The target is a DUF3997 domain-containing protein from the bacterial family Sphingobacteriaceae, and the sequence used here may be just one domain of it. The binding site combines an exposed stretch of strand with neighboring loops and short helices.

Target sequence: MNVLRWMCFCYLFITYSCSTSDYLHDLGDDYILISESNANQFISGPNDTTGNGLIPCTVERFEYDNAYIIAKQKDNPDCLPREDYASKEVKYWIIHKEKQVVYGPFDWETFMRKRDELGVSLSIGK

The binder is a 113-residue nanobody, starting from this sequence: QVQLVESGGGLVQPGRSLRLSCAASGYIPYISLMAWYRQAPGKQRELVASILRDGSTDYADSVKGRFTISRDNGKNTVYLQMNSLKPEDTAVYYCNVNESPYWGQGTQVTVSS

Predicted starting complex, target first:
Amino acid sequence: MNVLRWMCFCYLFITYSCSTSDYLHDLGDDYILISESNANQFISGPNDTTGNGLIPCTVERFEYDNAYIIAKQKDNPDCLPREDYASKEVKYWIIHKEKQVVYGPFDWETFMRKRDELGVSLSIGK
Amino acid sequence: QVQLVESGGGLVQPGRSLRLSCAASGYIPYISLMAWYRQAPGKQRELVASILRDGSTDYADSVKGRFTISRDNGKNTVYLQMNSLKPEDTAVYYCNVNESPYWGQGTQVTVSS
Repeated sequence: MNVLRWMCFCYLFITYSCSTSDYLHDLGDDYILISESNANQFISGPNDTTGNGLIPCTVERFEYDNAYIIAKQKDNPDCLPREDYASKEVKYWIIHKEKQVVYGPFDWETFMRKRDELGVSLSIGK
Repeated sequence: QVQLVESGGGLVQPGRSLRLSCAASGYIPYISLMAWYRQAPGKQRELVASILRDGSTDYADSVKGRFTISRDNGKNTVYLQMNSLKPEDTAVYYCNVNESPYWGQGTQVTVSS
């Protein structure tokens, strides 16, 4: 149901205020960050056929270039379905945009090793 | 969070075949890469074969032409058809998703006369 919250409907000449935190952030190659707030956002893309996302809620930090996306994601108990996020675990992810490959979830050490193996120049802090 | 359950191993003679299966359950919103690894006693776990969601595959040189990886995306299940088995294929076989740190108990394959 999170997808429905990103669409504002103005059916009448009466305009309702849309939340500016409900938006799409373009990450290139049809990859997008879908955001209600910094505490409730996830990454989707062209290979997300189910609409459940590629990197789950919540994405705390991300960086991207022409080839890759990297992200720090923390399980947030307020994400839905709540049981999937109860751990409050911090996880790290890499997407190769052209190949449409999602790597992860990783701990920090594994993320850093995989980043080096792939030659990803992007960095995020622990 | 993610459970991986391997099955299909056993004791077989050289030259015979086995088919392994692995079902992934729990929460990963998108499984792009599925793979089989194997670990013989005293050795490091090594990649055997991998498959992307679009069906693209990669194989270790030691198994090319003998092993075939396949997947059922609707069931989050990966398979390994192992033909012309050799004693050197003896190992515990593990599946993996997205190169994640989640591992199951594996399934034992023993090739011996």

Residues are numbered sequentially along each chain, with no antibody numbering scheme. At the start, the nanobody's CDR1 loop reaches from target D84 and Y85 across to N47 and V102, while CDR3 lies along target Y103 to F106. All the structures and outcomes here come from computation, and none has been measured in the lab. Each variant carries one mutation in the nanobody and is compared with the template, the best design up to that point.

## Variant 1: Y30I

Binder Y30, in CDR1, packs against target N47, L54 and V102 and hydrogen-bonds to the N47 backbone. With isoleucine in its place, predicted binding is much weaker, and no reliable bound structure emerges. A short, branched side chain probably cannot span the surface that the ring covers.

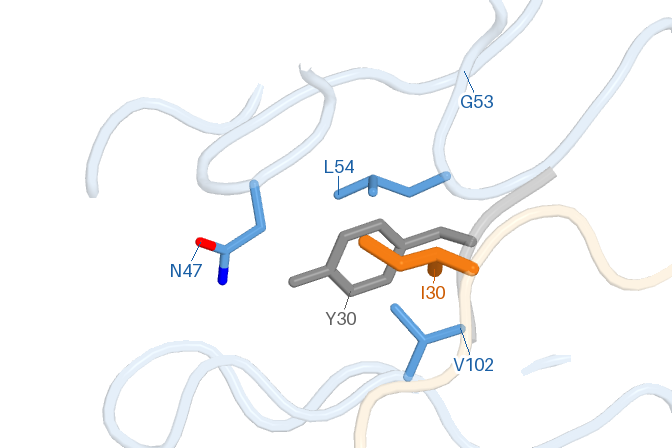
Y30I beside target N47, G53, L54 and V102, with the old side chain in gray, the new one in orange and target residues in blue. Dashes in these pictures mark polar contacts in a single prediction; the text counts only contacts that most of the models share.

## Variant 2: S32P

Also in CDR1, S32 rests on target V101 and V102 and hydrogen-bonds to the V102 backbone. Proline here makes predicted binding far weaker, leaving the nanobody without a convincing placement. Proline has neither a hydroxyl nor a backbone NH to donate a hydrogen bond, and its ring may also distort the loop.

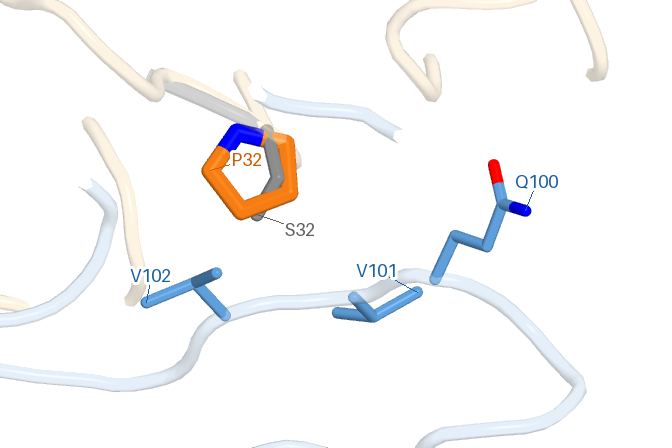
S32P, laid onto the template's pose, with target Q100, V101 and V102.

## Variant 3: Y27S

This mutation shrinks a CDR1 tyrosine that lies against target P56, D84 and Y85 and hydrogen-bonds to Y85. Predicted binding is stronger, and Y27S becomes the template.

The serine still touches target Y85 and finds a hydrogen bond to K91. In CDR3, binder N98 gains contact with target V102, while binder E99 loses contact with target F106. Removing the bulky ring may let the nanobody settle more comfortably.

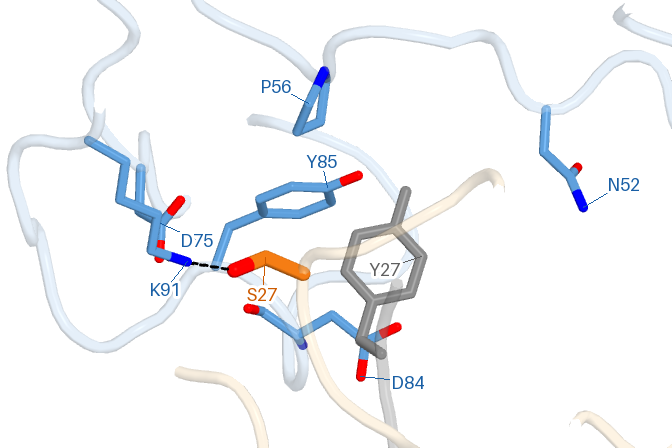
Y27S among target N52, P56, D75, D84, Y85 and K91.

## Variant 4: Y102E

In the current template, CDR3's Y102 packs on target P105 and hydrogen-bonds to target E89. Changing it to glutamate gives much weaker predicted binding and no trustworthy model of the complex. The likely cost is twofold: the ring against the proline is gone, and a negative charge arrives near the acidic E89.

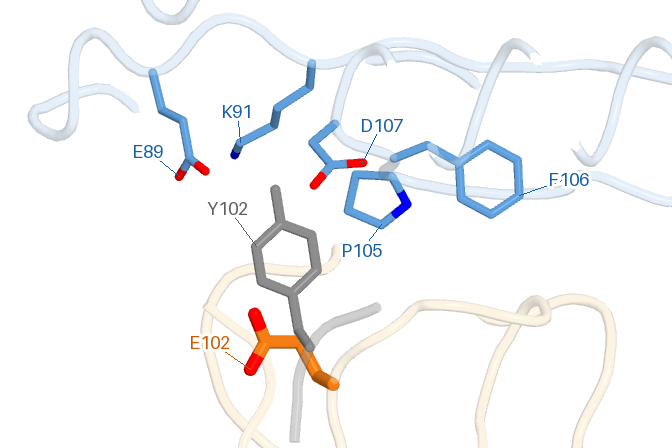
Y102E near target E89, K91, P105, F106 and D107.

## Variant 5: S27G

Next, binder S27, which touches target Y85 and hydrogen-bonds to K91, loses its side chain altogether. The prediction is for stronger binding, so glycine is carried forward in the template.

G27 only grazes target P56, D84, Y85 and W93, so its own contacts do not explain the gain. Glycine allows backbone angles that most residues find difficult, which may help CDR1 fit.

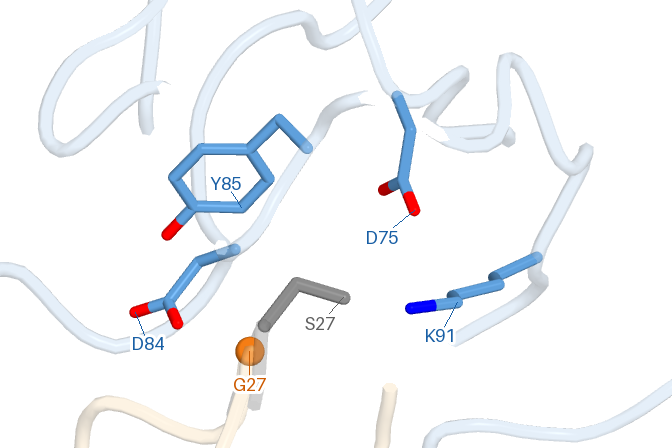
S27G with target D75, D84, Y85 and K91.

## Variant 6: S100E

Binder S100 sits in CDR3, against target P105. A glutamate there leaves predicted binding much weaker, with no dependable docking arrangement. The loop runs close to the target at this point, and a long, charged side chain may be hard to accommodate.

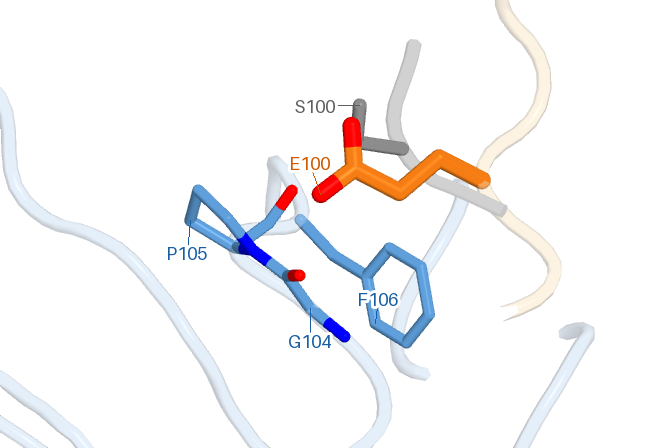
S100E next to target G104, P105 and F106.

## Variant 7: S100I

The same serine against target P105 now becomes a hydrophobic isoleucine. Predicted binding is weaker.

I100 packs on target G104 instead, and the contacts of the other loops shift. Binder P29 leaves target N52, G53 and L54 for W93, binder S32 gains a hydrogen bond to the target Q100 backbone, and binder L52 meets target V101. The extra bulk seems to nudge the whole nanobody into a less favorable position.

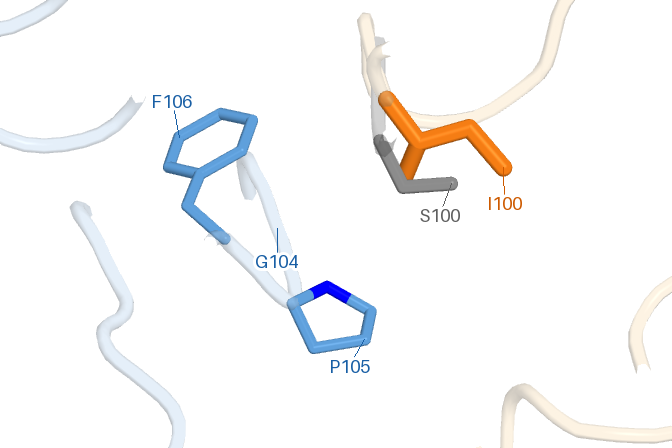
S100I next to target G104, P105 and F106.

## Variant 8: Y30G

Glycine replaces the CDR1 tyrosine that covers target N47, L54 and V102. Predicted binding drops sharply.

G30 makes only glancing contact with target G53 and L54. Binder P29 loses target N52 and L54, and binder S100 loses target P105, although binder R53 now reaches target N47. The ring probably steadies its neighbors as well as supplying contact surface.

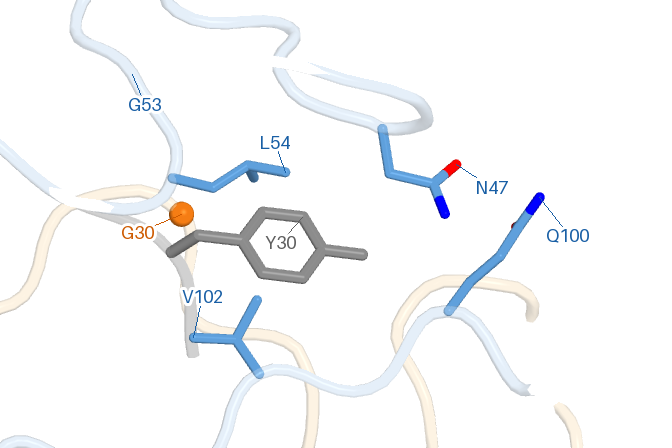
Y30G with target N47, G53, L54, Q100 and V102.

## Variant 9: G27N

Binder G27, in faint contact with target P56, D84, Y85 and W93, becomes asparagine. Predicted binding is essentially unchanged, and the template keeps its glycine.

N27 packs against target P56, D84 and Y85 and hydrogen-bonds to the D84 backbone, while binder V2 picks up target P105. These added contacts bring no net gain. Asparagine shares some of glycine's tolerance for unusual backbone angles, which could be why it does about as well.

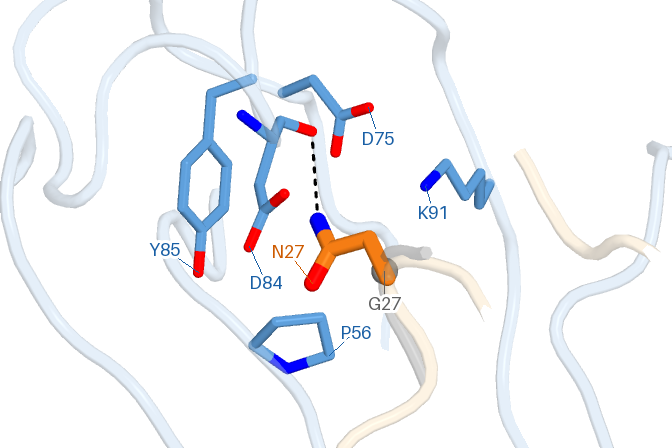
G27N among target P56, D75, D84, Y85 and K91.

## Variant 10: Y102N

Here asparagine takes over from binder Y102, which rests on target P105 and hydrogen-bonds to E89. The result is weaker predicted binding.

N102 hardly reaches target P105, and the bond to E89 disappears. This neutral residue costs less than glutamate did on the earlier template, which suggests that both the ring and the charge matter.

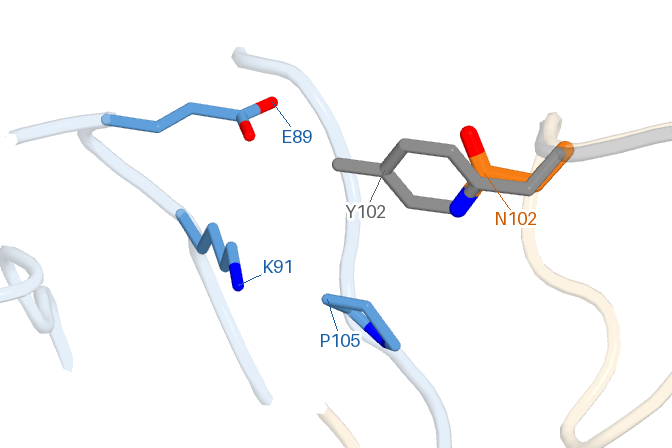
Y102N near target E89, K91 and P105.

## Variant 11: G27V

Valine is tried in place of binder G27, which brushes target P56, D84, Y85 and W93. Binding is predicted to be far weaker.

V27 packs on target D84. Binder L52 gains contact with target V101 and binder E99 with target F106 and K114, but binder Y102 loses its hydrogen bond to target E89. Size alone is an unlikely explanation, since asparagine is tolerated. Valine branches right next to the backbone, so it may restrict the loop's shape, and it offers nothing polar to the nearby aspartate.

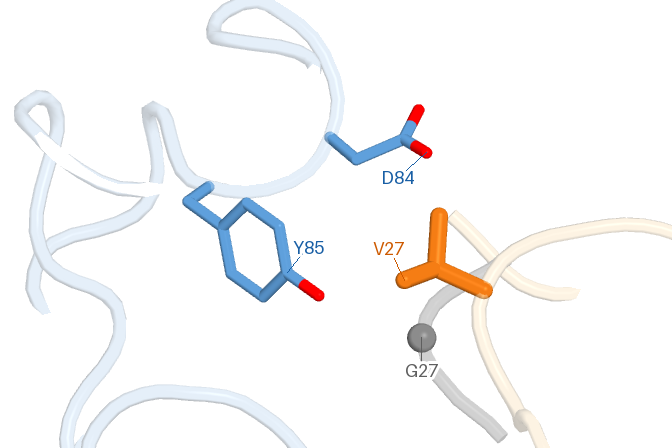
G27V beside target D84 and Y85.

## Variant 12: Y30S

This mutation keeps a hydroxyl at binder position 30 but removes the ring that lies on target N47, L54 and V102. Predicted binding is much weaker.

S30 hydrogen-bonds to the target N47 backbone and touches L54, but misses V102. As with glycine, binder R53 gains target N47 and binder S100 loses target P105. A hydrogen bond apparently cannot make up for the lost packing.

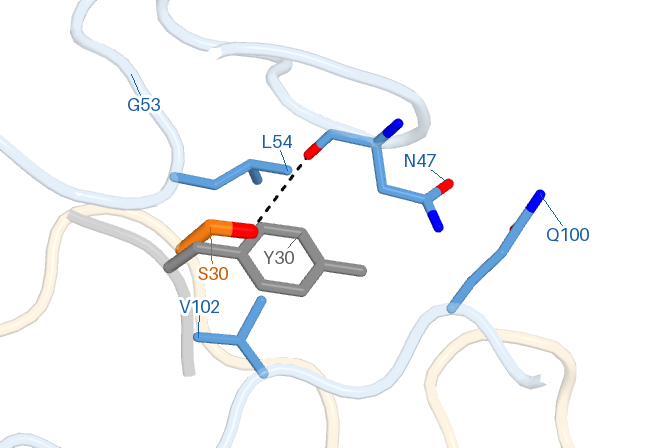
Y30S with target N47, G53, L54, Q100 and V102.

## Variant 13: E99L

CDR3's E99 packs on target Y103 and forms a salt bridge with K114, though it also sits near the like-charged E117. Swapping it for leucine weakens predicted binding greatly, and the complex can no longer be modelled with confidence. Leucine removes any repulsion from target E117, but the salt bridge it gives up is probably worth much more.

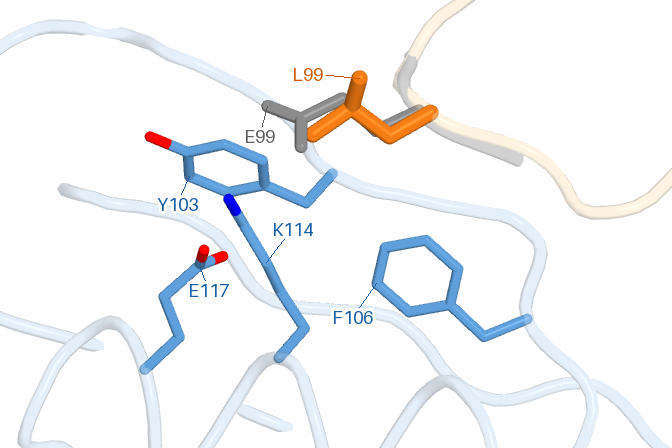
E99L, laid onto the template's pose, with target Y103, F106, K114 and E117.

## Variant 14: Y30L

Leucine offers a fairly large hydrophobic substitute for binder Y30 on target N47, L54 and V102. Predicted binding comes out far weaker.

L30 keeps target N47 and L54 but falls short of V102, and binder P29 loses target N52. Binder N98 adds a hydrogen bond to the target V102 backbone and binder E99 packs on target K114, without offsetting the loss. Taken together, the mutations at position 30 suggest that it needs the length and flat face of an aromatic ring.

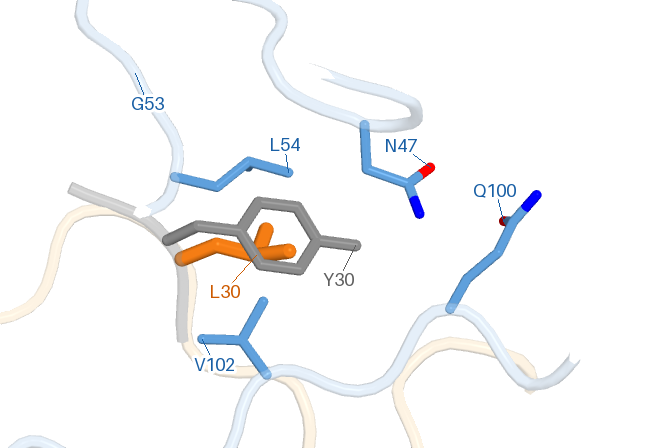
Y30L with target N47, G53, L54, Q100 and V102.

## Variant 15: P101N

Binder P101, in CDR3, touches target F106. With asparagine there, predicted binding is stronger, and this variant becomes the template.

N101 makes a backbone-to-backbone hydrogen bond with target P105, packs against F106, D107 and T110, and hydrogen-bonds to both the backbone and side chain of D107. Binder S100 also gains target G104, and binder Q1 forms backbone hydrogen bonds with target E83 and D84. The likely explanation is that replacing proline frees a backbone NH to pair with the target, while the side-chain amide suits the aspartate.

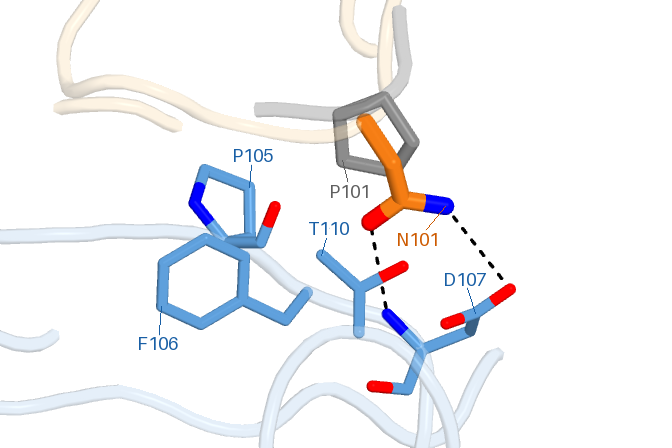
P101N alongside target P105, F106, D107 and T110.

## Variant 16: S100H

Binder S100, now nestled against target G104 and P105, is changed to histidine. Much weaker binding is predicted.

H100 packs on target P105 and hydrogen-bonds to its backbone, but no longer packs on G104. Farther away, binder Q1 loses its bonds to target E83 and D84, and binder I28 loses target W93. Acidic, hydrophobic and aromatic replacements have all fallen short of serine, so limited room is the simplest reading.

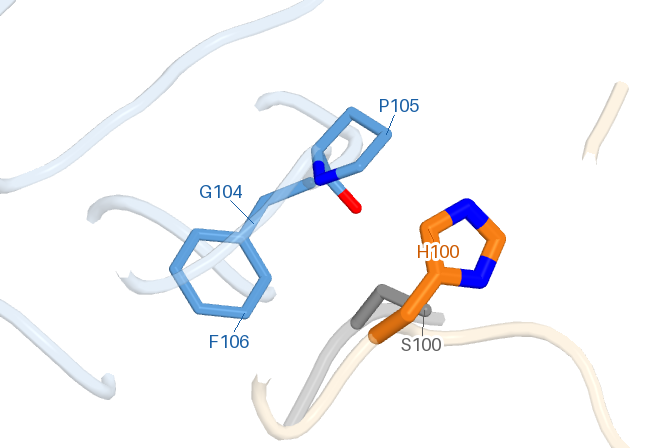
S100H next to target G104, P105 and F106.

## Variant 17: E99P

Proline replaces binder E99, which lies on target Y103 and pairs with K114. Predicted binding falls steeply, and no credible bound arrangement is found. As with leucine, the salt bridge is impossible, and proline may also bend CDR3 where it follows the target's backbone.

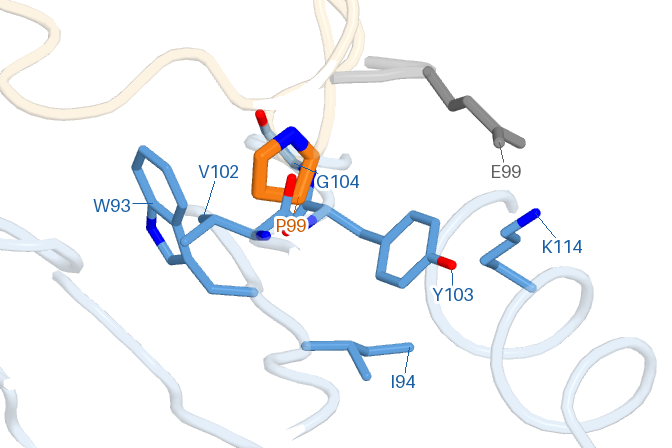
E99P, laid onto the template's pose, with target W93, I94, V102, Y103, G104 and K114.

## The best design

The best design overall carries Y27G, reached by way of serine, and P101N. Its predicted binding is much stronger than that of the starting nanobody, and its interface is modelled with confidence.

Final sequence: QVQLVESGGGLVQPGRSLRLSCAASGGIPYISLMAWYRQAPGKQRELVASILRDGSTDYADSVKGRFTISRDNGKNTVYLQMNSLKPEDTAVYYCNVNESNYWGQGTQVTVSS

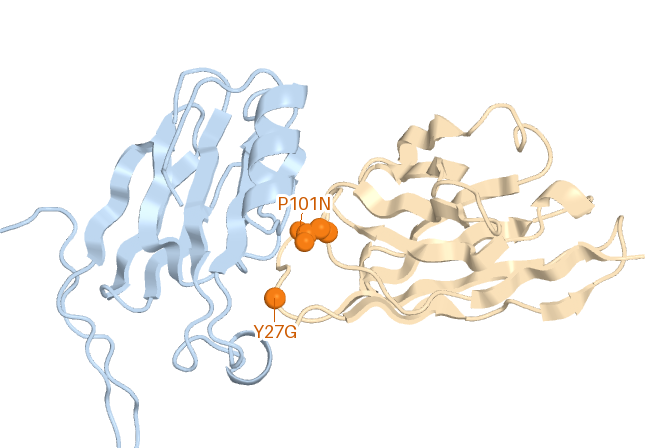
The final complex, with the target in pale blue, the binder in pale orange and the side chains that differ from the start as orange spheres.

## What this target wants

In CDR1, the predictions favor tyrosine at binder position 30, spanning target N47, L54 and V102, and serine at 32, hydrogen-bonded to the target V102 backbone. At binder position 27, near target D84, they favor glycine or asparagine, followed by serine. Binder I28 and P29 add packing in the model, though neither is varied here.

In CDR3, they favor a loop that follows the target's backbone closely. Binder N98, also untested, bonds to target G104. After it come a glutamate at 99 for target K114, a small serine at 100, an asparagine at 101 for target P105 and D107, and a tyrosine at 102 for target P105 and E89.

The predictions argue against proline at binder positions 32, 99 and 101, valine or tyrosine at 27, and smaller side chains at 30. They also disfavor losing the charge at 99, adding bulk at 100, and trading the ring at 102 for a shorter polar residue, especially an acidic one.